# Mutating a nanobody against a Hymenobacter DUF5615 protein

The surface this nanobody covered lay near the C-terminus of a DUF5615 domain-containing protein from Hymenobacter, where a helix ran beside a strand with an exposed edge. The structures were computed rather than measured, as was every judgment of whether a mutation helped, hurt or did nothing.

Target: MMKALCDVHLSMRLVKFLAANGVEALHANSLPHKSESTDAELSAYADQHNCVVFTKDEDFRTSYLLRRVPRKLIHIRVTNGLRDNDLVALIGRHLAELKQLDSCESFYLEINAEQLTVIMAS

Starting nanobody: QVQLQESGGGLVQAGGSLRLSCAGSGRLSNFYSLAWFRQAPGKEREFVSSIKTSFPFLVYRDSVKGRFTIARDNAANAVYLQMNSLKPEDTAVYYCAARDEGSKDYYWGQGTQVTVSS

Backbone model:
């Protein structure tokens, strides 16, 4: 069962969509420091509970590339104005592949305006 | 039955580049995904990279990301693997592969040898 942890900049619409589609999804507001949770707190929780982190924050990308933390990262790097509905539709279009990626020990997925790019570790 | 044929392999010095090409007897865009695998002597065949045909959804093994680039050319009916900054550990037979949606099975090419000398 895929588990997801969405950072504070992602809407509850995404969380509810993931939950409706067989993903155990949490928003950062569910954590002790809620909207003030640090990147380190989110990453520690995610790696302890085998969650995929969903984020717009470039600091997570840097941490993954340097240290593989969090182990499973989906980084949304869409410039300008990707509306919540459009993001949810994009995630939904590829949800089967995302669930397949969850079987990896570690991965980084980058979503940008032109493409989805995955780095996979076995 | 589709047939896949790789080309562009060869001998190259470490740090060099090669571009592999894969052509199909039928339209490659009709497959769900196209991929490159490789097999070094005495090892199991391993995934290198893939691309979906309906949307640019690219997947790389972490050891090749930043050095290898997969790309499609629909007009040429081809998929490519651009390999830069080659290392001796990249030495392998490289296989083109194609898969239909929902299938576990790949259609495999014949393979092309890549040898990276130090």
């Amino acid at each position: 069962m895929m588990k997801a942890l969405c950072d504070v900049h992602l809407s509850m619409r995404l969380v509810k969509f993931l939950a409706a589609n067989g993903v155990e999804a949490l928003h950062a507001n569910s954590l002790p420091h809620k909207s003030e949770s640090t990147d380190a707190e989110l990453s520690a929780y995610a790696d302890q509970h085998n969650c995929v982190v969903f984020t717009k924050d470039e600091d997570f990308r840097t941490s993954y590339l340097l240290r593989r933390v969090p182990r499973k990262l989906i980084h949304i790097r869409v410039t300008n104005g990707l509306r919540d509905n459009d993001l949810v539709a994009l995630i939904g279009r590829h949800l089967a592949e995302l669930k397949q990626l969850d079987s990896c020990e570690s991965f980084y997925l980058e979503i940008n305006a032109e493409q989805l790019t995955v780095i996979m570790a076995s | 039955q589709v047939q896949l044929q790789e080309s562009g392999g060869g001998l190259v010095q470490a740090g060099g580049s090669l571009r592999l090409s894969c052509a199909g007897s039928g339209r490659l865009s009709n497959f769900y995904s196209l991929a490159w695998f490789r097999q070094a002597p005495g090892k199991e065949r391993e995934f290198v990279s893939s691309i979906k045909t309906s949307f640019p959804f690219l997947v790389y093994r972490d050891s090749v990301k930043g050095r290898f680039t997969i790309a499609r050319d629909n007009a040429a009916n081809a998929v490519y693997l651009q390999m830069n900054s080659l290392k001796p550990e990249d030495t392998a037979v490289y296989y083109c592969a194609a898969r239909d949606e929902g299938s576990k099975d790949y259609y495999w090419g014949q393979g092309t040898q890549v040898t990276v000398s130090s």

Numbering is sequential along each chain, not an antibody scheme. The binder's CDR2 and adjoining framework extended the target's sheet, with P56, L58, Y60 and D62 pairing backbone to backbone with target L116, V118 and M120. Binder Y32, K52, F55 and F57 met the helix, and D62 formed a salt bridge with target R68. Each variant was built on the best design so far, called the parent.

## 1. F55H and V59M

In CDR2, F55 lay against target H94, Q115 and L116, and V59 against V118 and M120. The pair of mutations was flagged as probably far looser than the parent. M59 kept valine's partners, while H55 left the strand and hydrogen-bonded to target R93 and H94. Lost hydrophobic packing may explain the drop, but neither mutation was tested alone.

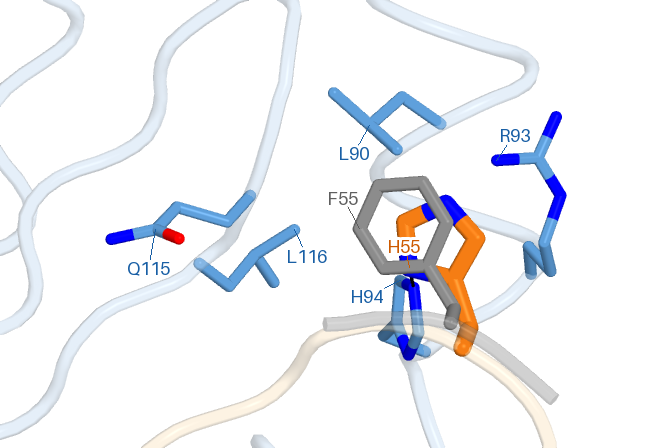
F55H near target L90, R93, H94, Q115 and L116, with the old side chain gray, the new one orange and target residues blue. The close-ups each come from a single predicted structure, whose polar contacts are dashed; the text goes by what most predictions agree on, which may be fewer bonds.

## 2. F57G and V59I

F57 bridged helix and strand, touching target H94, E97, L116 and V118, while V59 sat on the strand. Relative to the parent, the mutations seemed to strongly disfavor complex formation, and no reliable pose emerged. Removing a whole ring is the more drastic change, though V59I may have contributed.

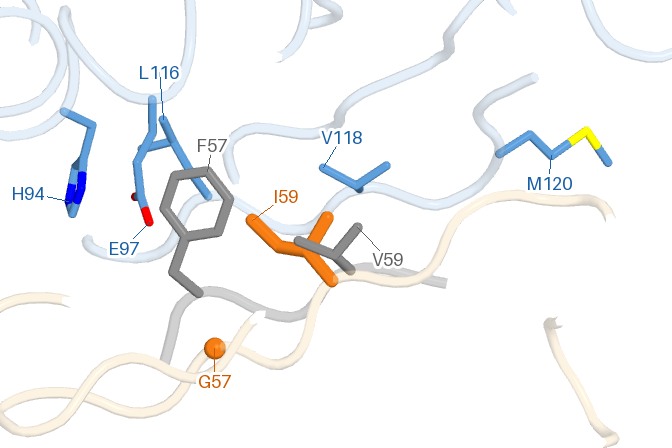
F57G and V59I with target H94, E97, L116, V118 and M120.

## 3. F57H

Here only the bridging phenylalanine changed, to a smaller, polar ring. F57H greatly weakened predicted binding, and the nanobody could not be placed with confidence. Histidine was presumably a poor partner for the aliphatic side chains of target L116 and V118.

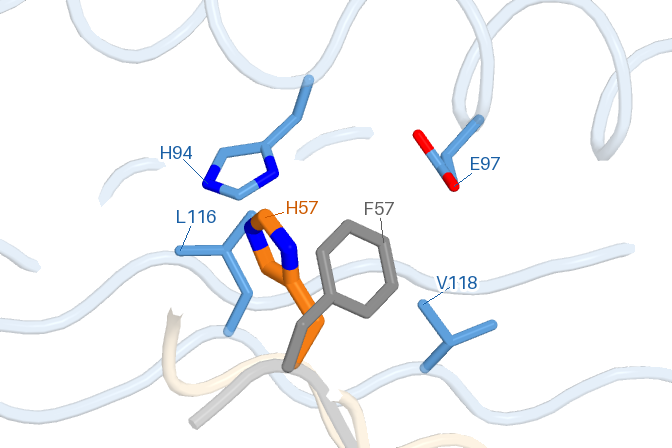
F57H laid onto the parent's pose, beside target H94, E97, L116 and V118.

## 4. K52Y

K52, in CDR2, formed a salt bridge with E97 on the target helix. Versus the parent, K52Y was expected to bind far worse, and its pose was uncertain. Tyrosine both removes the charge and adds a rigid ring, and either could have mattered.

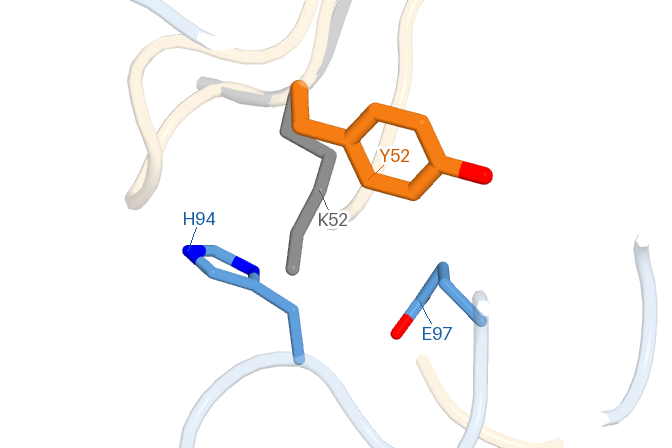
K52Y superposed on the parent's pose, near target H94 and E97.

## 5. L58I

L58 paired its backbone with target L116 and V118 and rested against Q115. Basically, L58I pushed predicted binding downward. The backbone bonds survived, but the Q115 contact went, as did binder D62's packing on target A121. Isoleucine branches closer to the backbone, which may have shortened its reach.

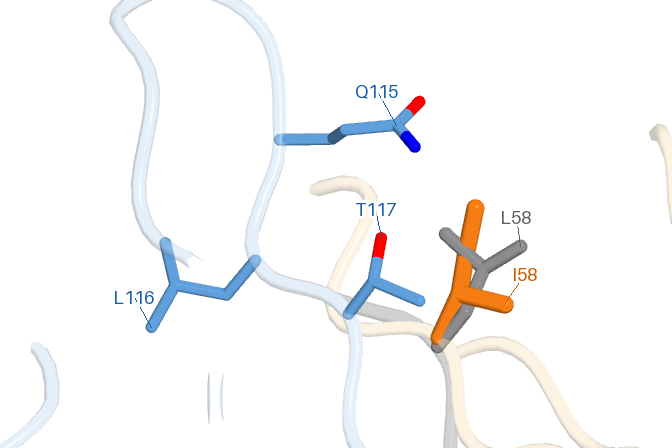
L58I beside target Q115, L116 and T117.

## 6. S54D

S54, in CDR2, had no lasting contact with the target. S54D was flagged as probably tighter, and became the parent. D54 gained a hydrogen bond to target R93 that involved the backbone, and a negative charge near that arginine plausibly helped too.

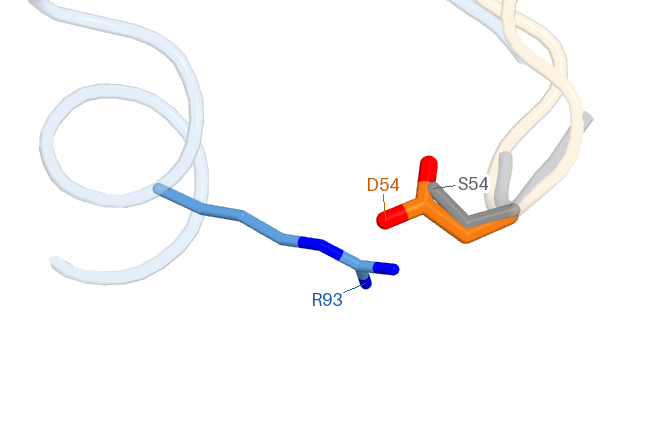
S54D beside target R93.

## 7. F55W

In the new parent, F55 touched target L90, R93, H94, Q115 and L116. Enlarging it to tryptophan seemed to disfavor the complex in the model. W55 kept all but Q115, and binder L58 picked up target T117, but D54 lost its bond to R93. The bulkier ring may have nudged the loop out of position.

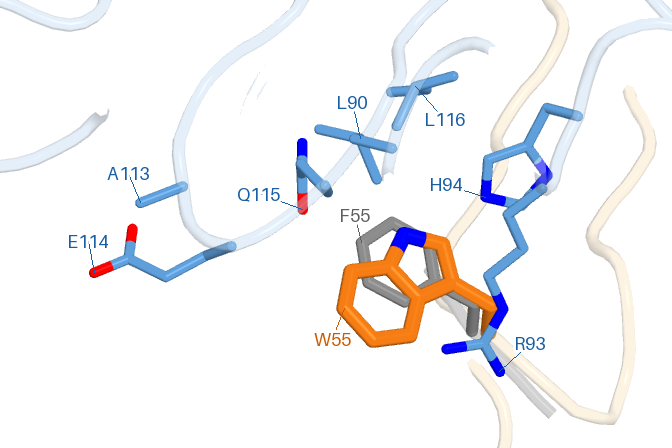
F55W among target L90, R93, H94, Q115 and L116.

## 8. F55A

The same ring, lodged between helix and strand, was cut back to a methyl group. F55A sharply weakened computed binding. A55 only grazed target H94, and the bond from D54 to R93 disappeared again. New contacts from binder D62 to target S122 and binder K65 to target T117 evidently could not replace the ring's packing.

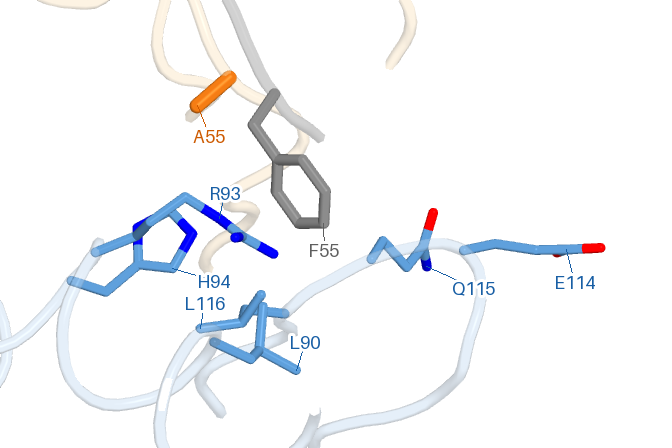
F55A with target L90, R93, H94, Q115 and L116.

## 9. F57M and L58G

These mutations replaced the ring over target L116 and V118 and the neighboring leucine on Q115. Versus the parent, the variant was predicted to bind much worse, with no dependable pose. Methionine lacks a flat face and glycine tends to destabilize strands, but their effects could not be separated.

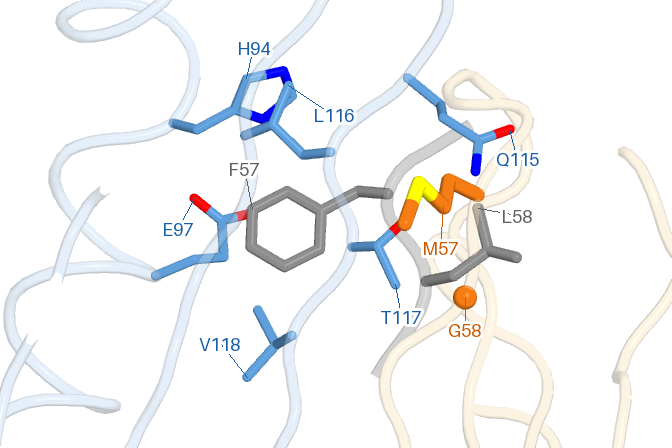
F57M and L58G laid onto the parent's pose, with target H94, E97 and Q115 through V118.

## 10. P56T

P56 touched target Q115 and made a backbone hydrogen bond with L116. P56T drove predicted binding steeply downward and left the docking unresolved. Proline probably held CDR2 in the shape needed to begin pairing with the target strand.

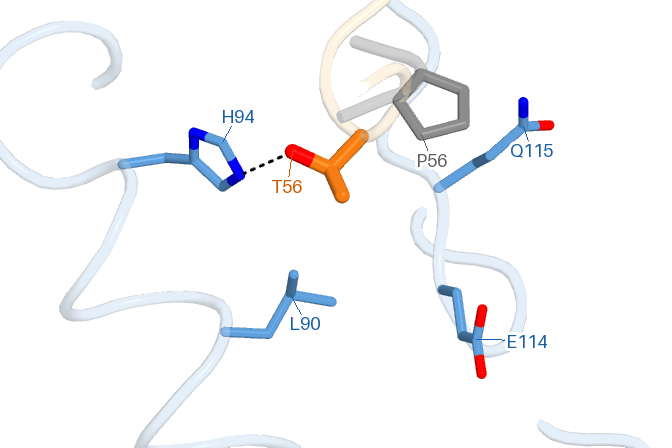
P56T near target L90, H94, E114 and Q115.

## 11. Y32F and F55Y

Y32, in CDR1, hydrogen-bonded to target E97, while F55 sat between helix and strand. One lost a hydroxyl and the other gained one. The pair was flagged as probably tighter and was carried forward. F32 now packed against E97, and Y55 kept target L90, R93, H94 and L116 but not Q115. This variant alone could not apportion the credit.

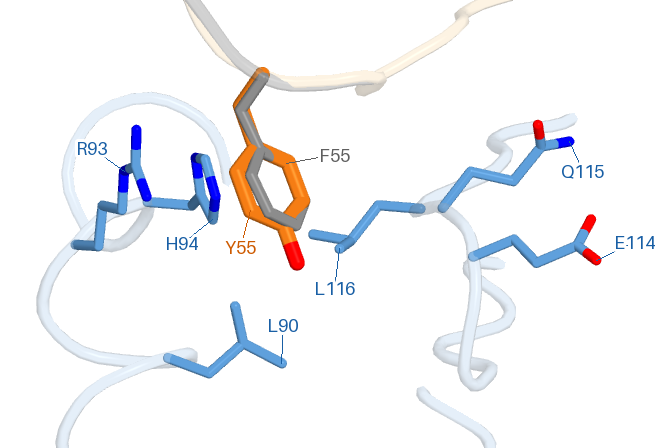
F55Y, one of the two mutations, among target L90, R93, H94, Q115 and L116.

## 12. Y55F

This reversion removed the hydroxyl from the ring on target L90, R93, H94 and L116, keeping F32. Relative to the parent, it appeared to disfavor the modelled complex, although F55 added contacts with target E114 and Q115. Tyrosine was therefore preferred in this background, for reasons the contacts did not reveal.

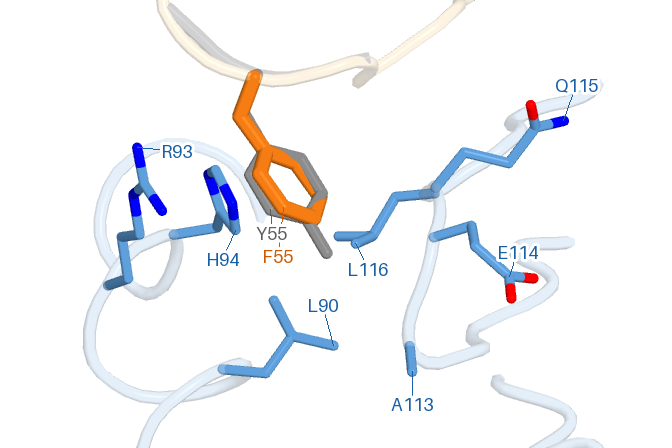
Y55F with target L90, R93, H94, E114, Q115 and L116.

## 13. D54Y

D54 still held its hydrogen bond to target R93. D54Y severely weakened predicted binding, and no convincing pose remained. Since the neutral serine had supported a pose, tyrosine's bulk probably mattered in addition to the lost charge.

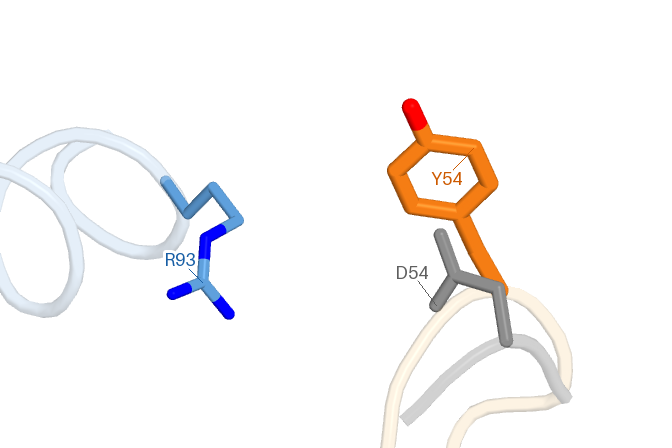
D54Y beside target R93.

## 14. F57Y

F57 now touched target L98 as well as H94, E97, L116 and V118. Versus the parent, F57Y was computed to bind worse. The ring stayed on its other partners but lost L98, suggesting that a hydroxyl fitted poorly in this largely nonpolar niche.

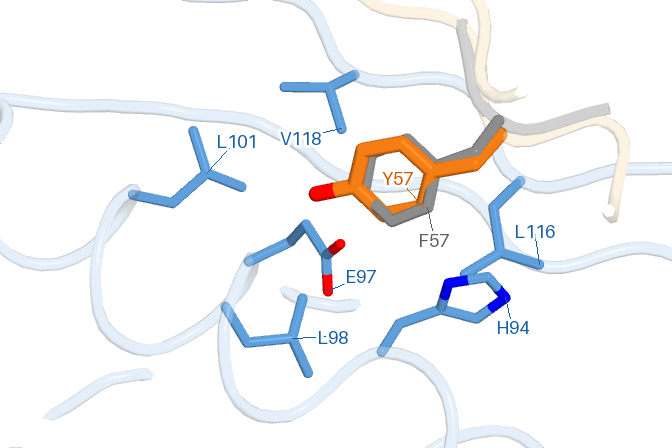
F57Y among target H94, E97, L98, L101, L116 and V118.

## 15. F32N and Y55D

F32 rested on target E97, and Y55 on L90, R93, H94 and L116. Making both small and polar pushed expected binding far downward, with no trustworthy pose. Losing the ring at 55 would fit the alanine result, although F32N may have shared the blame.

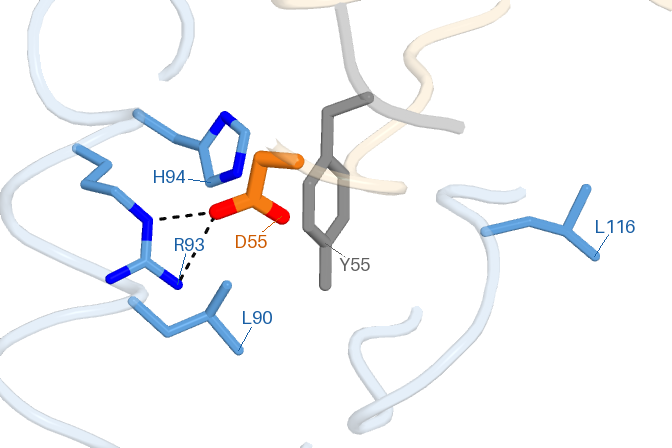
Y55D, one of the two mutations, near target L90, R93, H94 and L116.

## 16. K52R

By now K52 packed against target H94 and E97, hydrogen-bonding to the first and forming a salt bridge with the second. K52R was flagged as probably looser. Arginine kept the bridge but lost H94 and came close to target R93, where like charges would repel. Positive charge alone was apparently not enough.

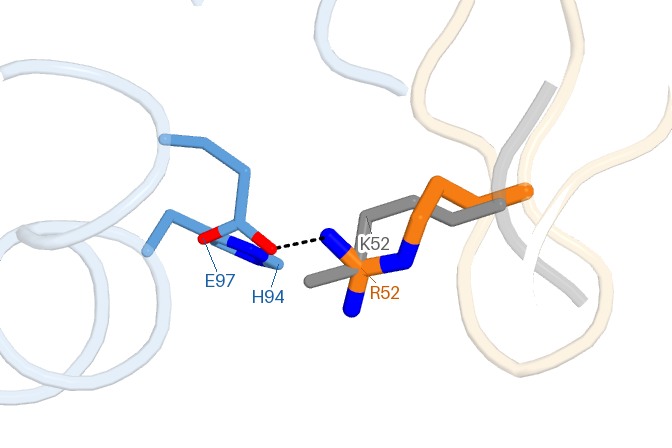
K52R beside target H94 and E97.

## 17. F57L

Leucine offered a nonpolar, nonaromatic replacement for the ring spanning target H94, E97, L98, L116 and V118. Relative to the parent, F57L seemed to heavily disfavor complex formation, and the model settled on no clear pose. The site probably needed the ring's size and shape as well as its hydrophobicity.

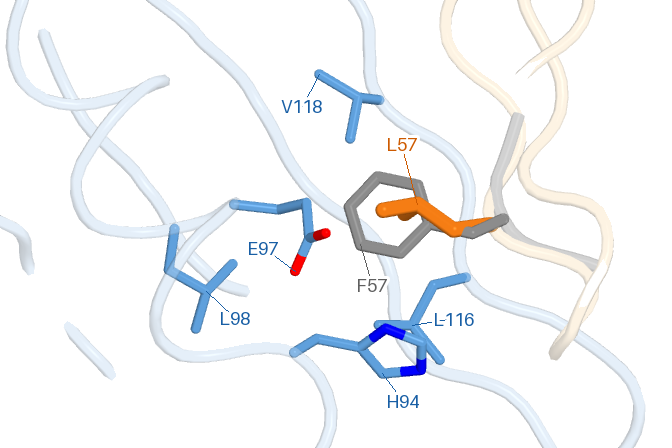
F57L with target H94, E97, L98, L116 and V118.

## 18. L58F

L58 still lay on target Q115, its backbone paired with L116 and V118. L58F strengthened predicted binding and was kept. F58 had the same partners, while binder V59 lost target M120, so the contacts did not explain the gain. A broader face against Q115 is one possibility.

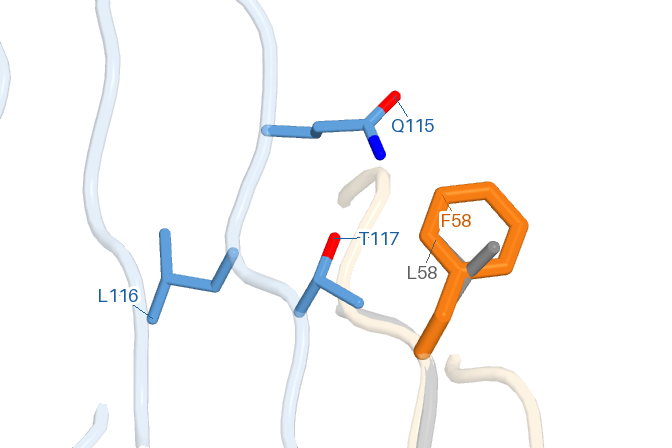
L58F beside target Q115, L116 and T117.

## What this target wants

The best design carried Y32F, S54D, F55Y and L58F. It was predicted to bind far better than the starting nanobody, with a confidently modelled interface in which D54 also formed a salt bridge with target R93.

Final nanobody: QVQLQESGGGLVQAGGSLRLSCAGSGRLSNFFSLAWFRQAPGKEREFVSSIKTDYPFFVYRDSVKGRFTIARDNAANAVYLQMNSLKPEDTAVYYCAARDEGSKDYYWGQGTQVTVSS

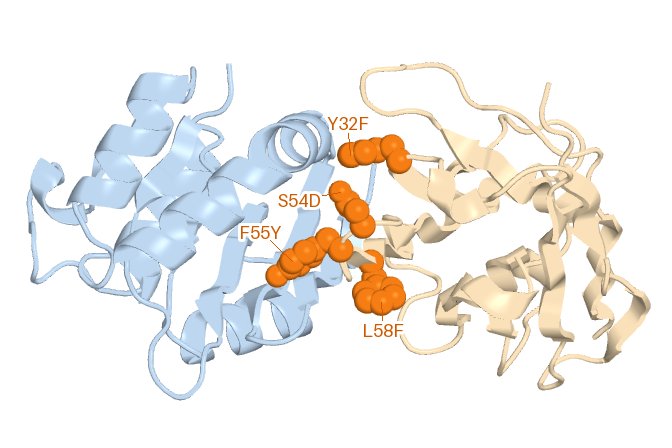
The final complex, with the target pale blue, the binder pale orange and the side chains that differ from the start as orange spheres.

The predictions favor a binder that pairs its backbone with target L116, V118 and M120 and sets aromatic rings between that strand and the helix. They favor proline at binder position 56 and phenylalanine at 57, where every replacement tried did worse. At 55, a six-membered ring suited best, tyrosine ahead of phenylalanine, and at 58, phenylalanine outranked leucine, which outranked isoleucine.

Along the helix, they favor K52 against target E97 and D54 near target R93. F32 was compatible with the best design, but its own benefit was not established. Framework F47, Y60, D62 and K65 held the far end of the strand and were never varied.

The predictions argue against small side chains or tryptophan at 55, polar or nonaromatic ones at 57, tyrosine at 52 or 54, and an arginine at 52 that approaches the target's own R93.